A loop threonine, set between a tyrosine and a leucine, offers both its backbone and its side chain for hydrogen bonding at the site examined here. The target is an ABC-type transport auxiliary lipoprotein component domain-containing protein from Comamonadaceae, and the binder is a 76-residue minibinder. Every structure, and every gain, loss or lack of change in binding, is a computational estimate rather than a measurement.

Target sequence: MKNRAVYAEYTRARALFVILILALSGCSLPRPANPPAVYDFGPGALQTQPSLRSAPLPPLELASVKTSAALSGNAVLYRLAYADAQQLRPYTLARWSMPAAQLIEQRLRAHLSQRRAVLSPGAISLARPARAAASAPAASATQPQAILELQLALEEFSQLFESTDKSSGVLRLLVTVTERSAAGETLLAQRSFTAQLAAPTPDAAGGVRALTGAVDQVVQEVEGWLGQVEKNKSFL

Starting binder sequence: DDDELTAAEEDYLENLKFEYDIYKKKGGEVDDPELLDAVRFNFNEELYGGVNASAEERARRFAALIRRFKADVAAE

The binder's first helix lies against target Tyr78, Leu80, Phe161 and the loop carrying that threonine, Thr92. Its second helix meets the target's Ala33–Pro36 stretch. All mutations are in the binder, and each variant is built on and compared with the current lead, initially the starting design.

## Variant 1: Phe41Trp, Glu46Gln

Phe41 rests on target Ala33–Pro36, while Glu46 has no stable partner. The pair of mutations is predicted to strengthen binding and is carried forward. Trp41 keeps those contacts and reaches target Arg95, and Gln46 grazes target Ala75 and Pro90. The broader indole ring plausibly covers this proline-rich surface better, although neither mutation is tested alone.

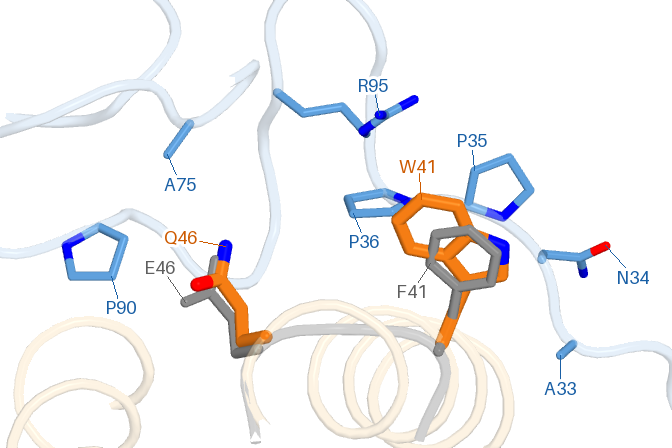
Phe41Trp and Glu46Gln near target Ala33–Pro36, Pro90 and Arg95, with old side chains gray, new ones orange and target residues blue. Only one of the repeated predictions is pictured each time, with dashes for its possible hydrogen bonds; the description keeps to bonds found in a majority of the models.

## Variant 2: Glu34Asp, Ala38Val

Glu34 brushes target Arg31, and Ala38 lightly touches target Asn34, Pro36, Thr92 and Leu93. These mutations are predicted to be tolerated, without gain, and are not kept. Asp34 forms a salt bridge with Arg31, and Val38 packs against target Asn34–Pro36 and Leu93. The contacts do not explain why no benefit follows.

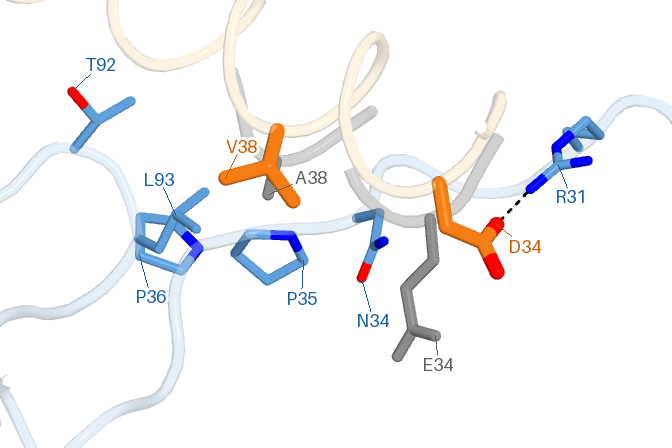
Ala38Val and Glu34Asp beside target Arg31, Asn34–Pro36 and Leu93.

## Variant 3: Glu19Asp, Pro33Lys

Glu19 lies against target Tyr91–Leu93, hydrogen bonding to the Thr92 side chain and the backbone of Thr92 and Leu93. Pro33 skims target Arg31. Predicted binding is essentially unchanged, so the current lead stays. The shorter Asp19 preserves the hydrogen bonds, but Lys33 places a positive charge near Arg31, which may cancel any benefit.

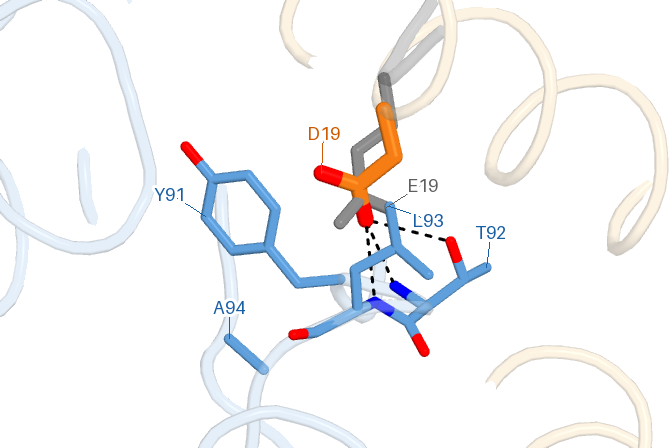
Glu19Asp beside target Tyr91–Ala94.

## Variant 4: Glu19Leu, Tyr23Met, Leu35Phe, Asp37Ser

Glu19 hydrogen bonds to the target's Thr92 loop. Tyr23 grazes target Leu93, Leu35 packs against it, and Asp37 pairs with target Arg31. The combination is predicted to be severely damaging and is dropped. No reliable bound arrangement emerges. Leucine's inability to accept the loop's hydrogen bonds is one possible cause among these changes.

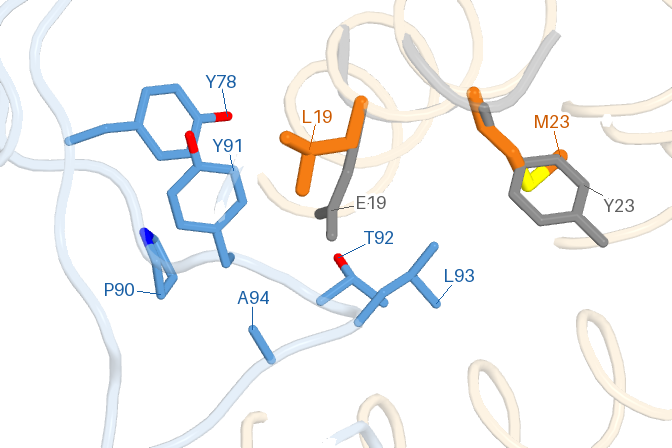
Glu19Leu and Tyr23Met overlaid on the current lead's pose, near target Tyr78 and Pro90–Ala94.

## Variant 5: Ile22Leu, Lys26Asn

Both original residues contact target Asp203, Lys26 through a salt bridge. Replacing them is predicted to weaken binding greatly, and the current lead stands. Leu22 still meets Asp203, but the short, neutral Asn26 hardly reaches it. The lost charge pair may matter, as may the different branching of leucine.

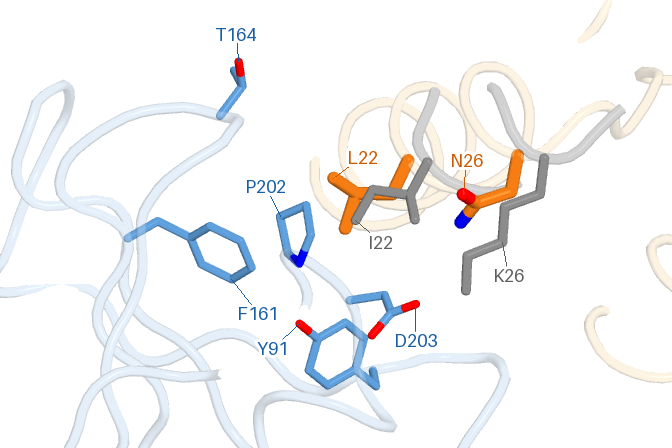
Ile22Leu and Lys26Asn near target Phe161, Pro202 and Asp203.

## Variant 6: Glu19Asp, Asn42Ser

Glu19 hydrogen bonds to target Thr92 and Leu93, and Asn42 leans on Thr92. This variant is predicted to be advantageous and becomes the current lead. Asp19 retains the hydrogen bonds, and Ser42 adds one to the Thr92 backbone. As in variant 3, binder Tyr12, Asn15 and Phe18 gain contacts with target Thr92, Tyr78 and Tyr91, respectively. Shorter side chains may let the loop sit closer, with the difference from variant 3 reflecting Ser42, the absence of Lys33, or both.

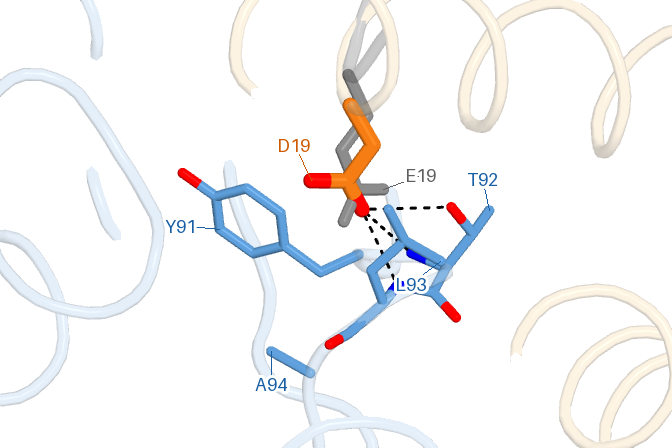
Glu19Asp against target Tyr91–Ala94.

## Variant 7: Asn15Glu, Ile22Leu

Asn15 hydrogen bonds to target Tyr78, and Ile22 touches target Asp203. The mutations are predicted to weaken binding sharply and are discarded. Glu15 rests on target Pro90 without the Tyr78 bond, while Leu22 keeps its contact. Ile22Leu also appears in variant 5, making it a suspect even though its contacts offer no explanation.

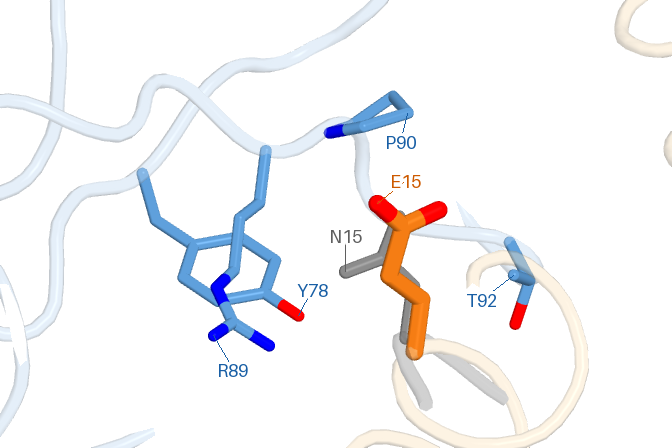
Asn15Glu near target Tyr78, Arg89 and Pro90.

## Variant 8: Asn15Tyr, Leu35Glu, Ala38Met, Glu45Lys

Asn15 bonds to target Tyr78, Leu35 packs against target Leu93, Ala38 shares a backbone hydrogen bond with target Asn34, and Glu45 pairs with target Arg95. The set is predicted to be highly damaging and is not retained. The complex cannot be modelled with confidence. A charge beside the hydrophobic Leu93 and a lysine facing Arg95 are both plausible liabilities.

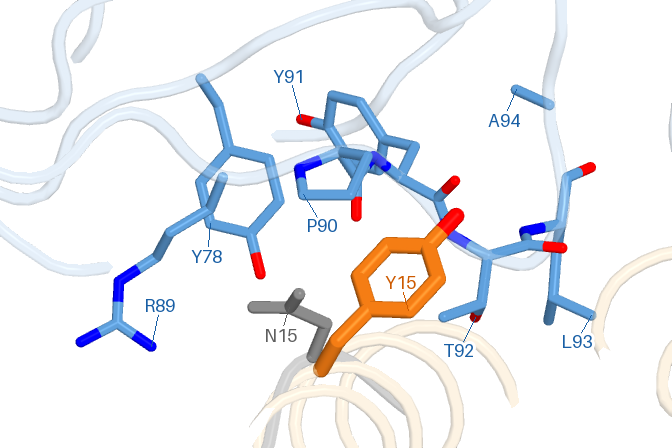
Asn15Tyr superimposed on the current lead's pose, near target Tyr78 and Arg89–Ala94.

## Variant 9: Phe18Tyr, Glu34Lys

Phe18 nestles among target Tyr78, Leu80, Tyr91 and Phe161, whereas Glu34 only brushes target Asn34. A large weakening of binding is predicted, leaving the current lead in place. Tyr18 loses the Tyr91 contact, and Lys34 finds no lasting partner. The added hydroxyl may suit this largely aromatic patch poorly, though the charge reversal could also contribute.

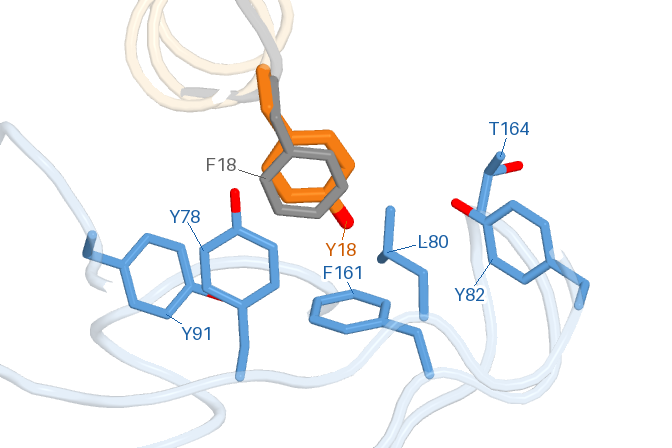
Phe18Tyr among target Tyr78, Leu80, Tyr91 and Phe161.

## Variant 10: Asp19Asn, Lys25His

Asp19 bonds to the backbone of target Thr92 and Leu93, and Lys25 grazes target Asp165. Together the mutations are predicted to be very damaging, and neither is kept. Asn19 bonds to target Tyr78 and Thr92 but lets go of Leu93. His25 makes no consistent contact, and binder Phe18 loses target Tyr91. An amide has only one accepting oxygen, so it probably bridges neighbouring backbone NH groups less well than a carboxylate.

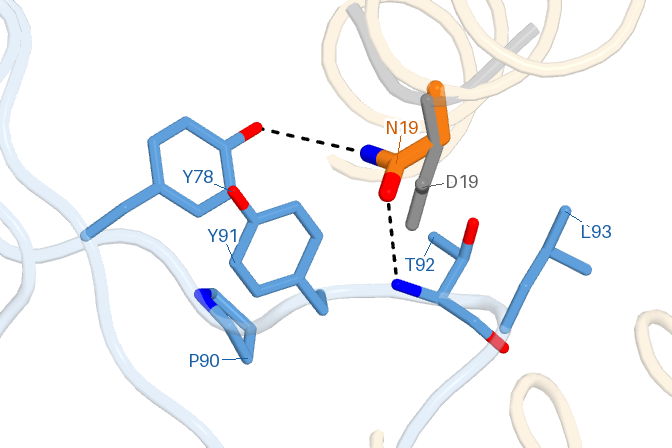
Asp19Asn near target Tyr78 and Pro90–Leu93.

## Variant 11: Asn15Asp, Glu45Phe

Asn15 hydrogen bonds to target Tyr78, and Glu45 forms a salt bridge with target Arg95. This pair is predicted to weaken binding substantially and is set aside. Asp15 instead pairs with target Arg89 and touches Pro90, while Phe45 has no regular contact. The new salt bridge apparently fails to make up for the interactions lost.

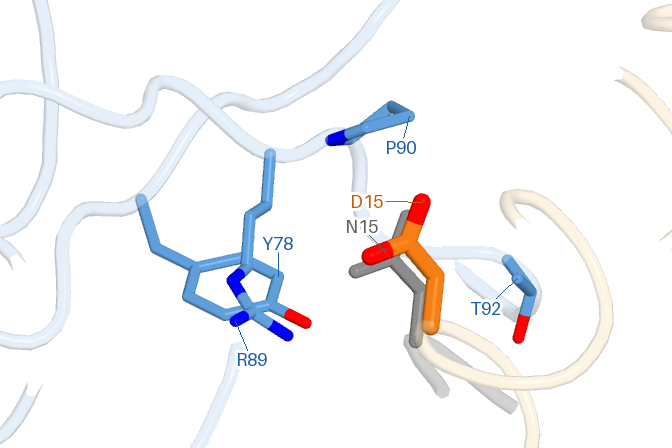
Asn15Asp near target Tyr78, Arg89 and Pro90.

## Variant 12: Asn15Trp, Leu16Asn

Asn15 bonds to target Tyr78, and Leu16 lightly touches target Thr92. The prediction is for severe damage, so the current lead remains. No dependable binding pose is found. Either the bulk of tryptophan or the loss of a hydrophobic, helix-favoring leucine could be responsible.

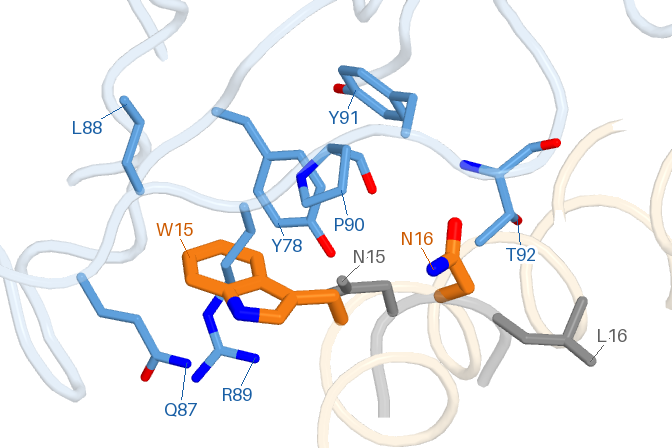
Asn15Trp and Leu16Asn placed on the current lead's pose, near target Tyr78 and Gln87–Thr92.

## Variant 13: Phe18Leu, Asp19Gly, Glu34Leu, Glu45Ala

Phe18 occupies the target's aromatic patch, Asp19 holds its Thr92 loop, Glu34 skims target Asn34, and Glu45 pairs with target Arg95. These mutations are predicted to weaken binding drastically and are dropped. The binder's placement becomes uncertain, perhaps because an aromatic ring and the carboxylates at positions 19 and 45 disappear together.

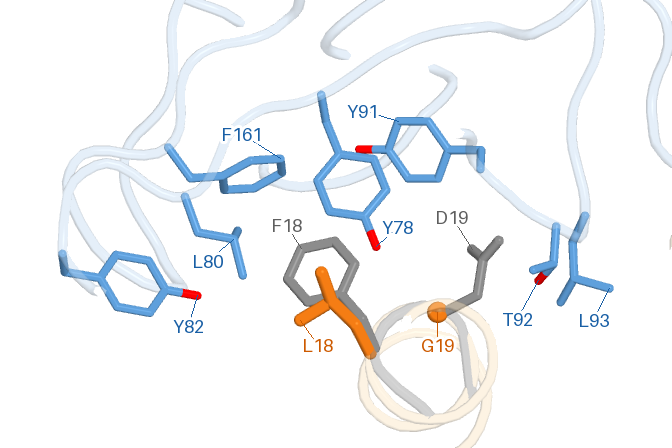
Phe18Leu and Asp19Gly overlaid on the current lead's pose, near target Tyr78, Leu80, Tyr91–Leu93 and Phe161.

## Variant 14: Glu4Val, Tyr12Phe, Lys25Arg, Ala38Val

Glu4 has no stable target contact, Tyr12 rests on target Thr92, Lys25 grazes target Asp165, and Ala38 makes a backbone hydrogen bond with target Asn34. The combination is predicted to strengthen binding, and all its mutations enter the current lead.

Val38 packs against target Asn34–Pro36 and Leu93. Phe12 stays on Thr92, Arg25 brushes target Thr164 and Pro202, and Val4 remains unengaged. Binder Tyr23 and Lys26 gain packing on target Leu93 and Asp203, respectively, although the Asp19 bond to the Thr92 side chain and the salt bridge from Asp37 to target Arg31 are lost. Fuller hydrophobic packing is a plausible explanation, but Val38 brings no net gain in variant 2 and cannot take sole credit.

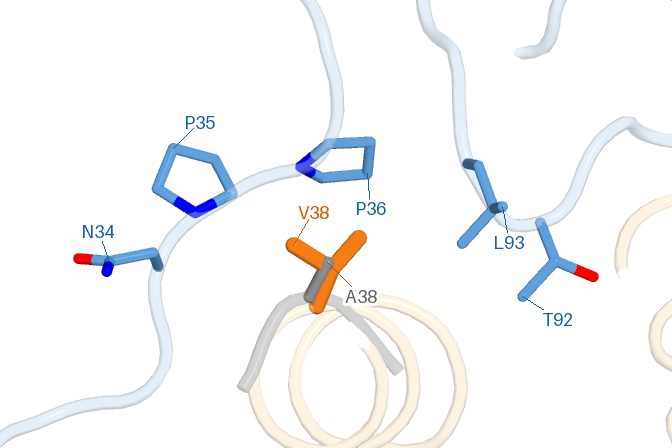
Ala38Val beside target Asn34–Pro36, Thr92 and Leu93.

## Variant 15: Arg25Glu, Val38Gly

Arg25 lightly contacts target Thr164 and Pro202, while Val38 sits against target Asn34–Pro36 and Leu93. The mutations are predicted to weaken binding and are not adopted. Glu25 has no steady partner, Gly38 only skims the surface, and binder Tyr23 loses its packing on Leu93. Glycine probably leaves a gap and may loosen the helix, while Glu25 adds negative charge near an acidic part of the target.

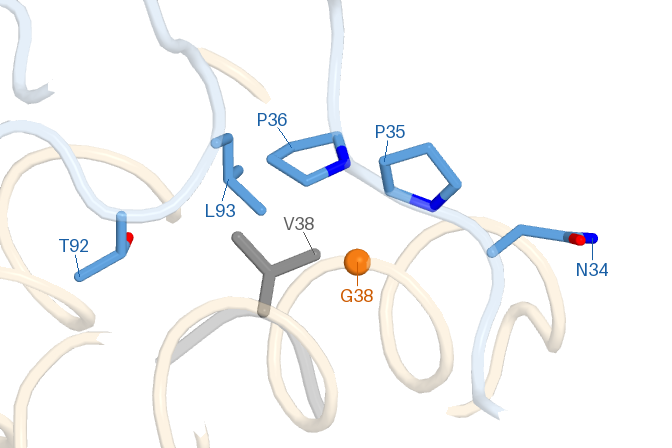
Val38Gly beside target Asn34–Pro36, Thr92 and Leu93.

## Variant 16: Asn15Trp, Gln46Leu

Asn15 now hydrogen bonds to target Tyr78 and Arg89. Gln46 touches target Pro90 and bonds to the backbone of target Tyr91. Both replacements together are predicted to be tolerated, with no advantage, so the current lead is unchanged. Trp15 packs on Arg89 and Pro90, Leu46 stays on Pro90, and binder Asp19 regains its bond to the target Thr92 side chain. Packing may offset the lost hydrogen bonds. This shifts suspicion in variant 12 toward Leu16Asn, although the backgrounds differ.

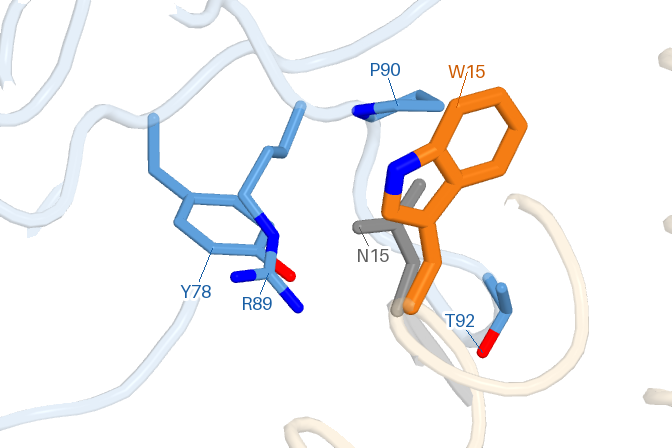
Asn15Trp near target Tyr78, Arg89 and Pro90.

## Variant 17: Leu16Gln, Asp19Leu

Leu16 packs against target Thr92, and Asp19 bonds to the backbone of Thr92 and Leu93. The variant is predicted to be strongly damaging and is discarded. Modelling yields no trustworthy complex. As in variants 4 and 12, the likely problems are a position 19 unable to accept hydrogen bonds and a polar residue at position 16.

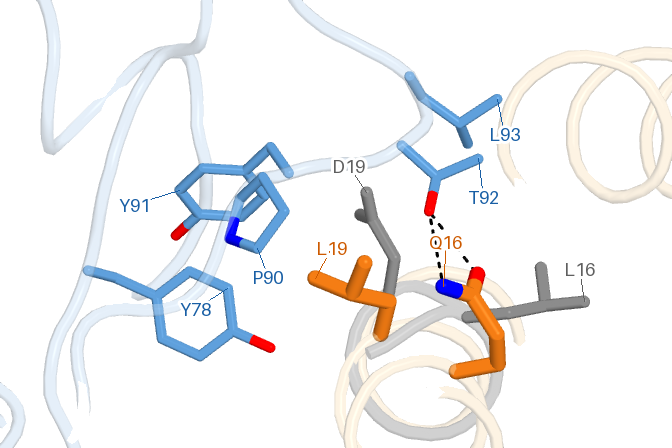
Asp19Leu and Leu16Gln superimposed on the current lead's pose, near target Tyr78 and Pro90–Leu93.

## The resulting design

Variant 14 is the best design overall. It carries Glu4Val, Tyr12Phe, Glu19Asp, Lys25Arg, Ala38Val, Phe41Trp, Asn42Ser and Glu46Gln. Its interface is modelled with confidence, and it is predicted to bind much more strongly than the starting design.

Final binder sequence: DDDVLTAAEEDFLENLKFDYDIYKRKGGEVDDPELLDVVRWSFNEQLYGGVNASAEERARRFAALIRRFKADVAAE

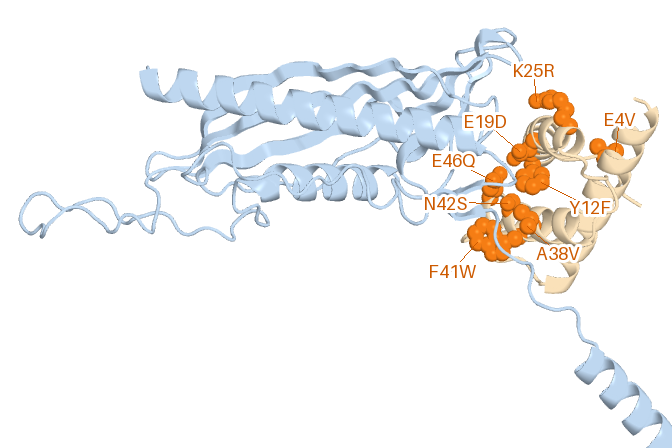
The whole final complex, with the target pale blue, the binder pale orange and side chains that differ from the start as orange spheres.

## What the predictions favor

Because mutations always come in groups, preferences at single positions are inferences. At the target's Thr92–Leu93 backbone, the predictions favor a carboxylate at binder position 19, with Asp19 and the small hydrogen-bonding Ser42 the preferred pairing. Hydrophobic side chains surround them, with binder Phe12 and Leu16 on Thr92, and Tyr23, Leu35 and Val38 on Leu93.

The target's aromatic patch favors phenylalanine at binder position 18, and its Ala33–Pro36 stretch suits valine at 38 and a broad ring such as tryptophan at 41. Target Asp203 is best served by binder Ile22 and a positive Lys26. Positions 15 and 46 accept either Asn and Gln for hydrogen bonding or Trp and Leu for packing.

The predictions argue against removing the carboxylate at 19 or 45, replacing Phe18 or Ile22, placing polar residues at 16, acids at 15 or glycine at 38, and losing the positive charge at 26.